A nanobody against a YdhR family protein from Brenneria

The target is a YdhR family protein from the bacterium Brenneria: MAYLLQVTYRPSARQLGSTRAETFQLAQKINKIDGLIAKIWMSDPQAGLRGGTYLFDDRAHAEAWRDEVMRARTEEGATDMQAHIFEVLDDFTALTWNTPRSWVK
The starting template is a nanobody, numbered here sequentially along the chain: QVQLVESGGGLVQAGGSLRLSCAASRSKSKFDDMGWYRQAPGKQRELVADIRRSGSTKYADSVKGRFTIARDNAKNTAYLQMNSLKPEDTAVYYCNADNLVTFNGDLWGQGTQVTVSS

Predicted structure:
């Protein structure tokens, strides 16, 4: 059974200043965390929001990462941090899962 | 300041053993890799072994079955047990601690020489 962690925040100037290369380095590191199945990287610059939606293999992995990322992004100056953990409803999700063609090699 | 304190290198005969240790004092992250890289003269630095706080490990093919990495999370310390050492294991061994929550979380030790005589 999979669990979804959704995190949103208002990024600080320091966070907005990250380069593409730095973001790729972070993505490579996040790809190594225990239990991670996928991360959807989210941005809405017009609304002043950034975030990530993470799919984990169990709730304990999602909770551990939630606590770490909430702390780290706040230390980086983010505000309005929000985090929610959901159980994934597997059957409905599988019926409605379509991978963007640009993500498939 | 987070610092890496490493020890355990030296000269050893082929077939012998050494144990390297590396302490990451004042680490704040609960999501870090700790590990060892090595660099022989004229070669690129290469991964030897790493270990996550969960205990999940990765080894270079050239050391599988001979080297074992372990960690003590309470002490923020990693250990590399090197058995059945060969002359081709001769290199400077660097401890690394990598904080997975930030892009710039890498720390490197000063390196310790391991020399395996034939």
């Amino acid at each position: 059974m999979a669990y979804l962690l959704q995190v949103t925040y208002r990024p600080s100037a320091r966070q907005l200043g990250s380069t593409r290369a730095e973001t790729f380095q972070l993505a490579q590191k996040i790809n190594k965390i225990d239990g991670l199945i996928a991360k959807i990287w989210m941005s809405d610059p017009q609304a002043g929001l950034r975030g990530g939606t993470y799919l984990f293999d169990d709730r304990a992995h999602a909770e551990a990462w939630r606590d770490e990322v909430m702390r780290a992004r706040t230390e980086e100056g983010a505000t309005d941090m929000q985090a929610h953990i959901f159980e994934v409803l597997d059957d409905f999700t599988a019926l409605t899962w379509n991978t963007p063609r640009s993500w498939v090699k | 300041q987070v610092q890496l304190v490493e020890s355990g290198g030296g000269l050893v005969q082929a077939g012998g053993s050494l144990r390297l240790s590396c302490a990451a004092s004042r680490s704040k992250s609960k999501f870090d890799d700790m590990g060892w890289y090595r660099q022989a003269p004229g070669k690129q630095r290469e991964l030897v072994a790493d270990i996550r706080r969960s205990g999940s490990t990765k080894y270079a093919d050239s050391v599988k079955g001979r080297f074992t990495i372990a960690r003590d999370n309470a002490k923020n310390t990693a250990y590399l047990q090197m058995n059945s050492l060969k002359p081709e294991d001769t290199a400077v061994y660097y401890c690394n601690a990598d904080n997975l929550v930030t892009f710039n979380g890498d720390l490197w030790g000063q390196g310790t020489q391991v020399t395996v005589s034939s």
All the binding effects and structures described below come from computation, not from measurement.

The first mutant changes three neighbours in CDR3: L100F, V101A and T102Y. It is predicted to bind better than the starting nanobody, and it becomes the template. L100 already packs on the target's K29, K32 and I33; F100 keeps those contacts and adds W65. A101 is smaller than V101 and gives up E68 and A72, though it still packs on W65 and its backbone still hydrogen-bonds to R73. Y102 keeps the backbone hydrogen bond that T102 makes to K29, packs on A72 and E76, and hydrogen-bonds to E75. The larger aromatic side chains probably cover more of the target, but the three swaps are not separated here.

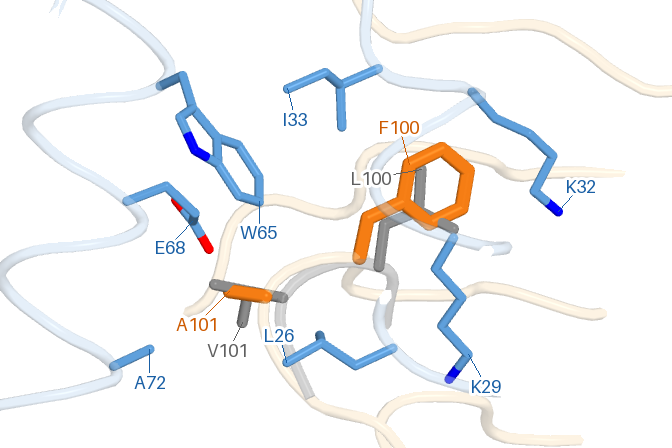
Close-up of L100F and V101A near the target's K29, K32, I33, W65 and E68, with the old side chains in gray, the new ones in orange and the target's residues in blue. The close-ups each come from a single predicted structure, whose polar contacts are dashed; the description keeps to bonds found in a majority of the models.

The next mutant pairs K30R in CDR1 with F103L in CDR3. Its predicted binding is about the same, so the template stays. At position 30, lysine and arginine alike make only slight contact with the target's E68. F103 packs on the target's E22 and L26, while L103 packs on E22 and Q25. The backbone hydrogen bond from position 103 to K29 survives. Both swaps keep the general character of the side chain, positive in one case and hydrophobic in the other, which may be why so little changes.

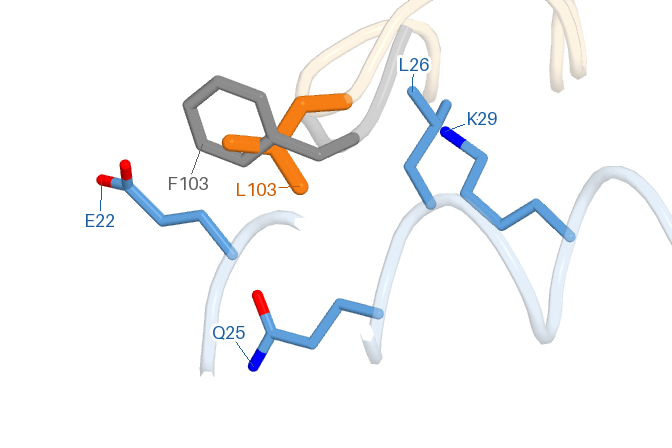
Close-up of F103L near the target's E22, Q25, L26 and K29.

S54Y in CDR2 and Y102W in CDR3 come next. This mutant is predicted to bind far worse, and it is dropped. In the template, S54 sits against the target's D34 and hydrogen-bonds to it through both backbone and side chain, while Y102 packs on A72 and E76 and hydrogen-bonds to E75. The mutant's own contacts cannot be read, because the model does not settle on a trustworthy placement. Both swaps add bulk where the template already fits closely, a plausible cause, but the pair cannot be split.

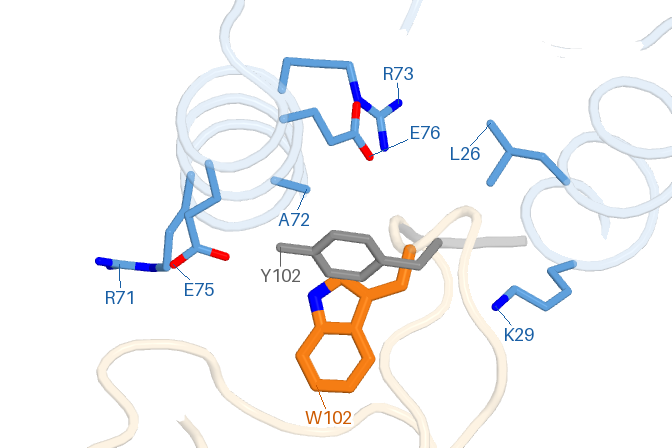
Close-up of Y102W near the target's K29, A72, R73, E75 and E76.

R52Y in CDR2 is then combined with F103S in CDR3. The pair is expected to hurt binding, and the template is kept. R52 packs on the target's K32 and its side chain hydrogen-bonds to that residue's backbone; F103 packs on E22 and L26. No reliable arrangement is predicted for the mutant, so the fate of these contacts is unknown. Serine is much smaller than phenylalanine and would probably cover less of the target, though R52Y may carry some or all of the cost.

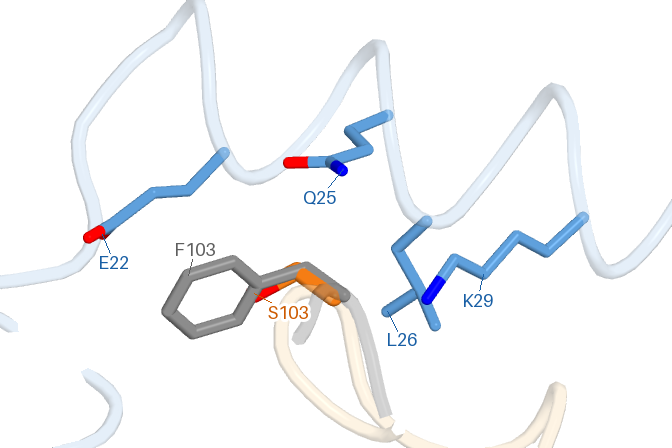
Close-up of F103S near the target's E22, Q25, L26 and K29.

Two adjacent CDR2 arginines change in the next mutant, R52H and R53V. Predicted binding is stronger, and both swaps are carried forward. H52 keeps the side-chain hydrogen bond to the backbone of the target's K32 and now packs on D34. V53 also packs on D34, where R53 made only glancing contact. S54 loses its packing and hydrogen bonds to D34, but S29 gains a hydrogen bond to E68 and A101 packs on E68 again. Histidine usually carries less positive charge than arginine, which may ease the fit beside K32; how much each swap contributes is unclear.

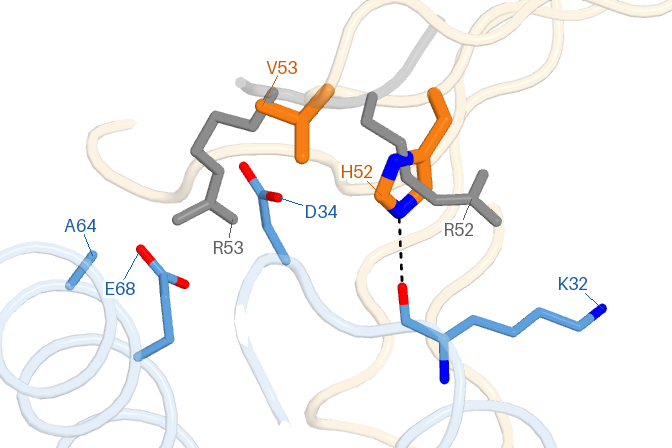
Close-up of R52H and R53V near the target's K32, D34, A64 and E68.

F103N is a single swap in CDR3. It is predicted to make little difference, and the template does not change. F103 packs on the target's E22, with a backbone hydrogen bond to K29. N103 keeps both and adds side-chain hydrogen bonds to the backbone of E22 and L26. The new polar contacts may roughly repay the loss of a large hydrophobic ring, leaving no clear net gain.

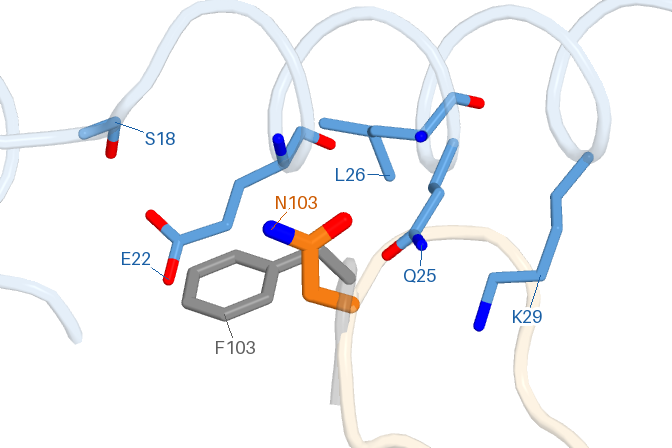
Close-up of F103N near the target's E22, Q25, L26 and K29.

Three CDR1 swaps follow together: K28D, S29V and K30R. Predicted binding is again about level with the template, which stays in place. K28 lies loosely near the target's E68 and R71, and D28 keeps only a slight contact with R71. V29 loses the hydrogen bond that S29 makes to E68, and R30 loses the backbone hydrogen bond that K30 makes to the same residue, touching W65 and E68 only lightly. A101 also stops packing on E68. That these losses cost so little suggests the contacts with E68 add little here, though offsetting effects cannot be excluded.

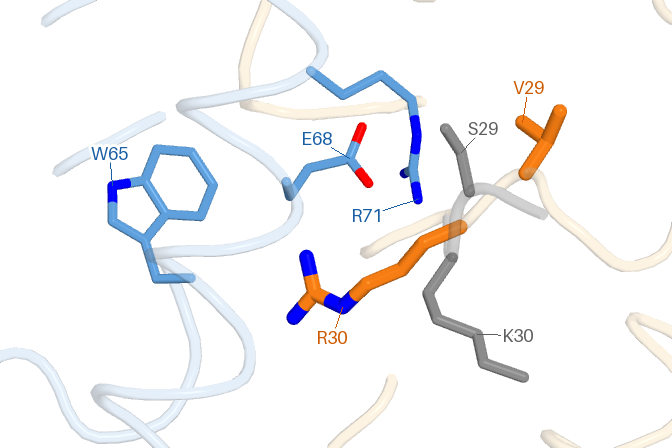
Close-up of K30R and S29V near the target's W65, E68 and R71.

The next mutant rewrites three CDR3 positions, with F100R, Y102W and F103Y. It is predicted to bind far worse, and none of the swaps is kept. F100 packs on the target's K29, K32 and I33; Y102 packs on A72 and hydrogen-bonds to E75; F103 packs on E22. The predicted placement is too uncertain to show what replaces them. An arginine at 100 would bring positive charge towards two lysines, which probably repels, but the other two swaps may share the blame.

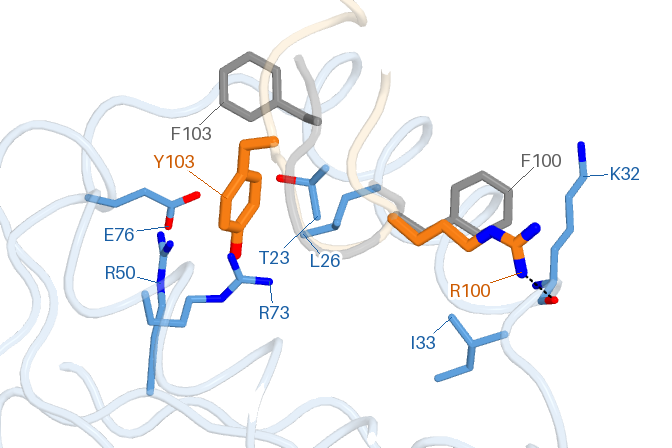
Close-up of F103Y and F100R near the target's L26, K32, I33, R73 and E76.

S29H, S54Y and F100Q touch all three CDRs at once. Here too predicted binding is far weaker, and the template survives. S29 hydrogen-bonds to the target's E68, S54 now only grazes D34, and F100 packs on K29, K32 and I33. The model gives no dependable view of the mutant's interface. Glutamine is polar and has no aromatic ring, so it is likely a poor substitute against I33, yet the result belongs to the three swaps jointly.

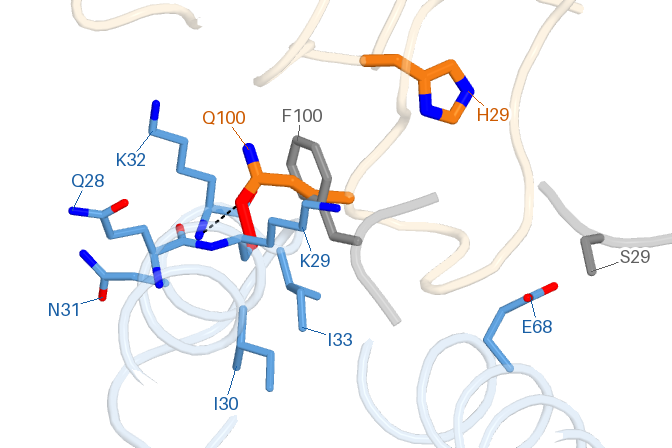
Close-up of F100Q and S29H near the target's K29, K32, I33 and E68.

F103D stands alone, so its effect can be assigned. It is expected to hurt binding, and the template is retained. F103 packs on the target's E22 and makes a backbone hydrogen bond to K29. D103 packs on L26 instead and lies close to E76, another negative charge. F100 gains packing on W65, but Y102 loses its backbone hydrogen bond to K29. Repulsion between like charges is the likely cause, since asparagine, similar in size but uncharged, is tolerated at the same position.

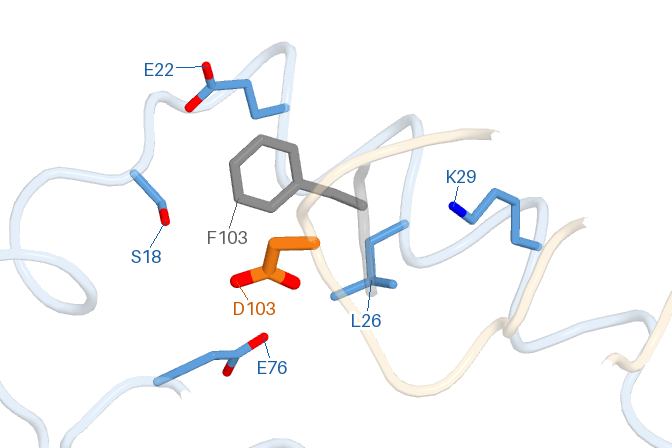
Close-up of F103D near the target's E22, L26, K29 and E76.

F100L and N104D, both in CDR3, are tried together. The mutant is predicted to bind far worse and is set aside. F100 packs on the target's K29, K32 and I33, while N104 makes only slight contact with K29. The mutant's pose is not predicted with confidence. Leucine is smaller than phenylalanine and lacks its ring, but it also occupied position 100 in the starting nanobody, so it is not unworkable in every setting. A new negative charge near K29 might even be expected to help, so the contacts leave the size of this drop unexplained.

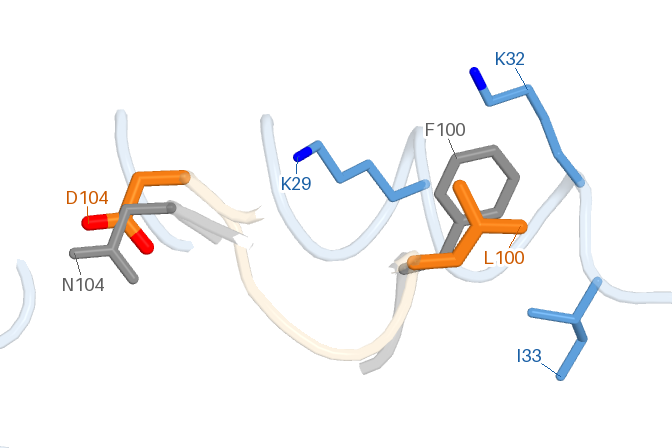
Close-up of F100L and N104D near the target's K29, K32 and I33.

S29W in CDR1 is combined with F103N in CDR3. Predicted binding barely moves, and the template remains as it was. W29 loses the hydrogen bond from S29 to the target's E68 and only brushes E75, while K30 loses its backbone hydrogen bond to E68. N103 now has just light contacts with S18, E22, L26 and K29. As with S29V, losing the hydrogen bond at 29 brings no clear penalty, which suggests that it matters little.

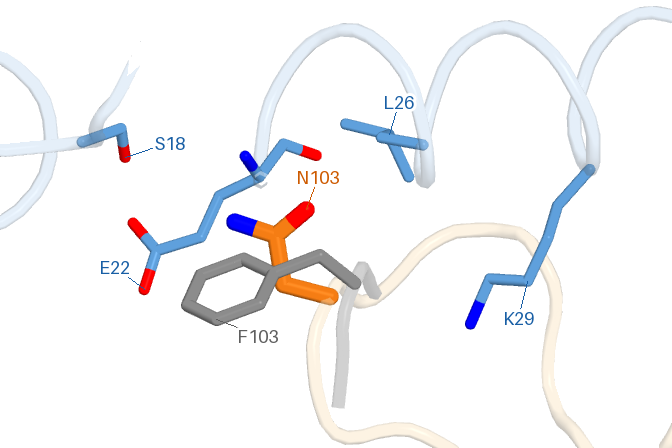
Close-up of F103N near the target's S18, E22, L26 and K29.

F100Y and Y102N alter two main CDR3 contacts. This mutant is predicted to bind far worse, and the template holds. F100 packs on the target's K29, K32 and I33; Y102 packs on A72, hydrogen-bonds to E75 and makes a backbone hydrogen bond to K29. What the new residues do is not resolved with any confidence. N102 is smaller and lacks the aromatic ring, so it probably covers A72 less well. Y100 keeps a ring but adds a polar hydroxyl, and its share of the loss is unknown.

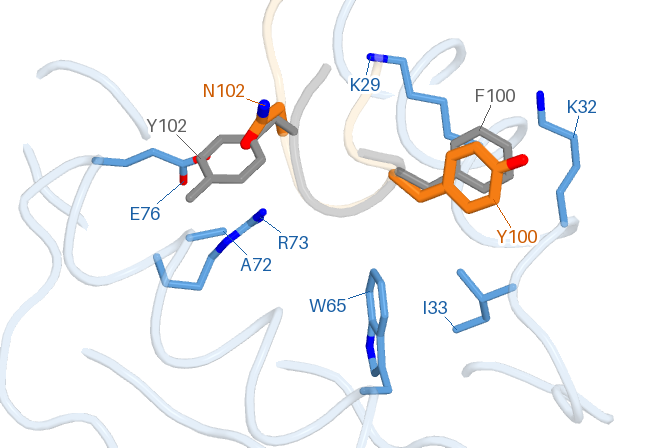
Close-up of F100Y and Y102N near the target's K29, I33, A72, R73 and E76.

S29E in CDR1 joins D98E and N104I in CDR3. Predicted binding is far weaker, and the template is unchanged. S29 hydrogen-bonds to the target's E68, D98 forms a salt bridge with K29, and N104 lies lightly against K29. The mutant's contacts are not reliably modelled. E29 would place negative charge near E68, a likely source of repulsion. D98E keeps the charge on a longer side chain, and N104I removes a polar group, so either could also contribute.

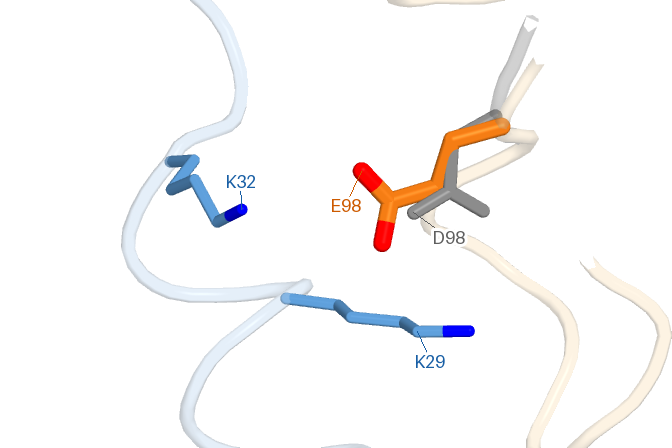
Close-up of D98E near the target's K29 and K32.

F103I is another single swap in CDR3. It is predicted to bind better, and I103 enters the template. I103 keeps the packing on the target's E22 and the backbone hydrogen bond to K29, and it adds packing on L26. A compact hydrophobic side chain probably suits L26. L103, similar in size, packed on Q25 rather than L26 and brought no clear gain, so shape seems to matter as well as hydrophobicity.

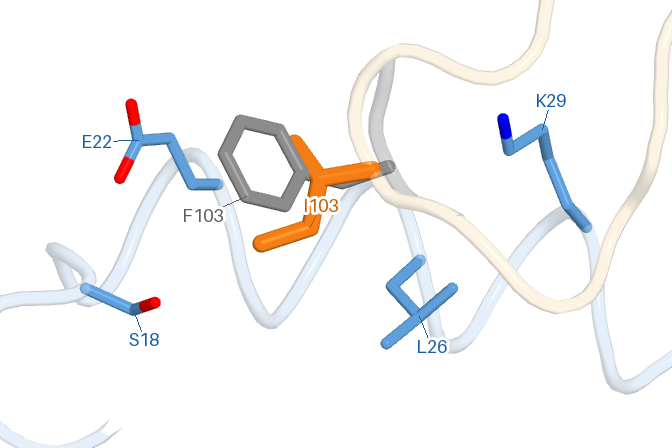
Close-up of F103I near the target's E22, L26 and K29.

K30R and F31L in CDR1 are joined by V53R in CDR2, which restores the arginine of the starting nanobody. The mutant is predicted to bind better and becomes the template. R30 packs on the target's W65 and E68 and forms a salt bridge with D34, where K30 only grazed E68. R53 keeps V53's packing on D34 and adds a salt bridge to it. Position 31 has no steady contact with the target before or after. The binder's D32 now lies near D34, an unfavourable pairing of like charges. Two arginines facing D34 probably outweigh that, though the swaps are not tested separately.

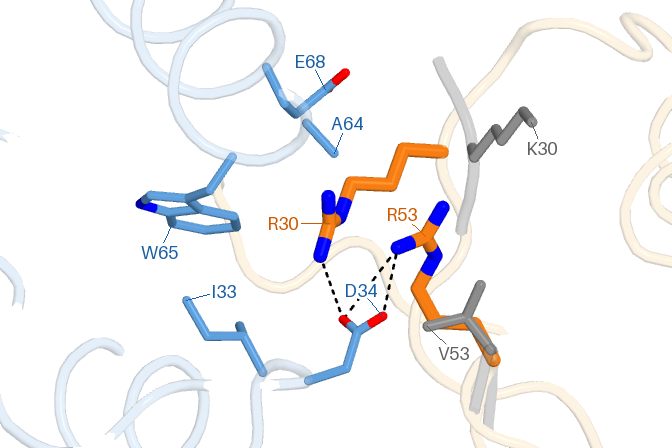
Close-up of K30R and V53R near the target's I33, D34, W65 and E68.

This last template is the best design overall, predicted to bind far better than the starting nanobody: QVQLVESGGGLVQAGGSLRLSCAASRSKSRLDDMGWYRQAPGKQRELVADIHRSGSTKYADSVKGRFTIARDNAKNTAYLQMNSLKPEDTAVYYCNADNFAYINGDLWGQGTQVTVSS

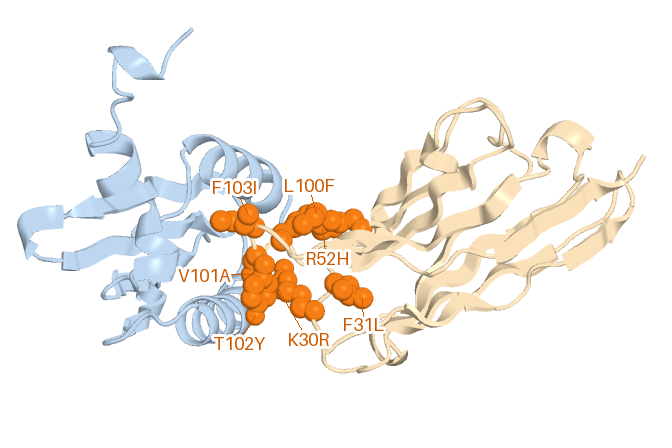
The whole final complex, with the target in pale blue, the binder in pale orange and the side chains that differ from the start shown as orange spheres.

What the predictions favor is a CDR3 that lies along the target's helices, supported by positive charge from CDR1 and CDR2. Position 100 carries much of the interface and favors phenylalanine against K29, K32 and I33. Arginine, glutamine, leucine and tyrosine there all appear in much weaker mutants, though always beside other swaps. Position 102 favors tyrosine, which reaches A72 and E75; tryptophan and asparagine fare badly, again only in combination. A small alanine at 101 works between them.

Position 103 is the best tested. Isoleucine, packing on E22 and L26, is favored; leucine and asparagine are tolerated, and aspartate is harmful by itself, probably because acidic residues lie nearby. At 98, an aspartate paired with K29 is worth keeping, though the one mutant that changes it also changes two other positions.

Around D34, arginines at 30 and 53 are favored together. K30R brought no clear gain in earlier mutants, so its value seems to depend on its surroundings. Histidine at 52 suits the backbone of K32. Position 29 tolerates valine and tryptophan, so its hydrogen bond to E68 looks dispensable, but a negative charge there is a risk. Bulky tyrosine at 54 is best avoided, as it occurs only in much weaker mutants, though never alone. The closeness of the binder's D32 to D34 remains a possible weak point in the final design.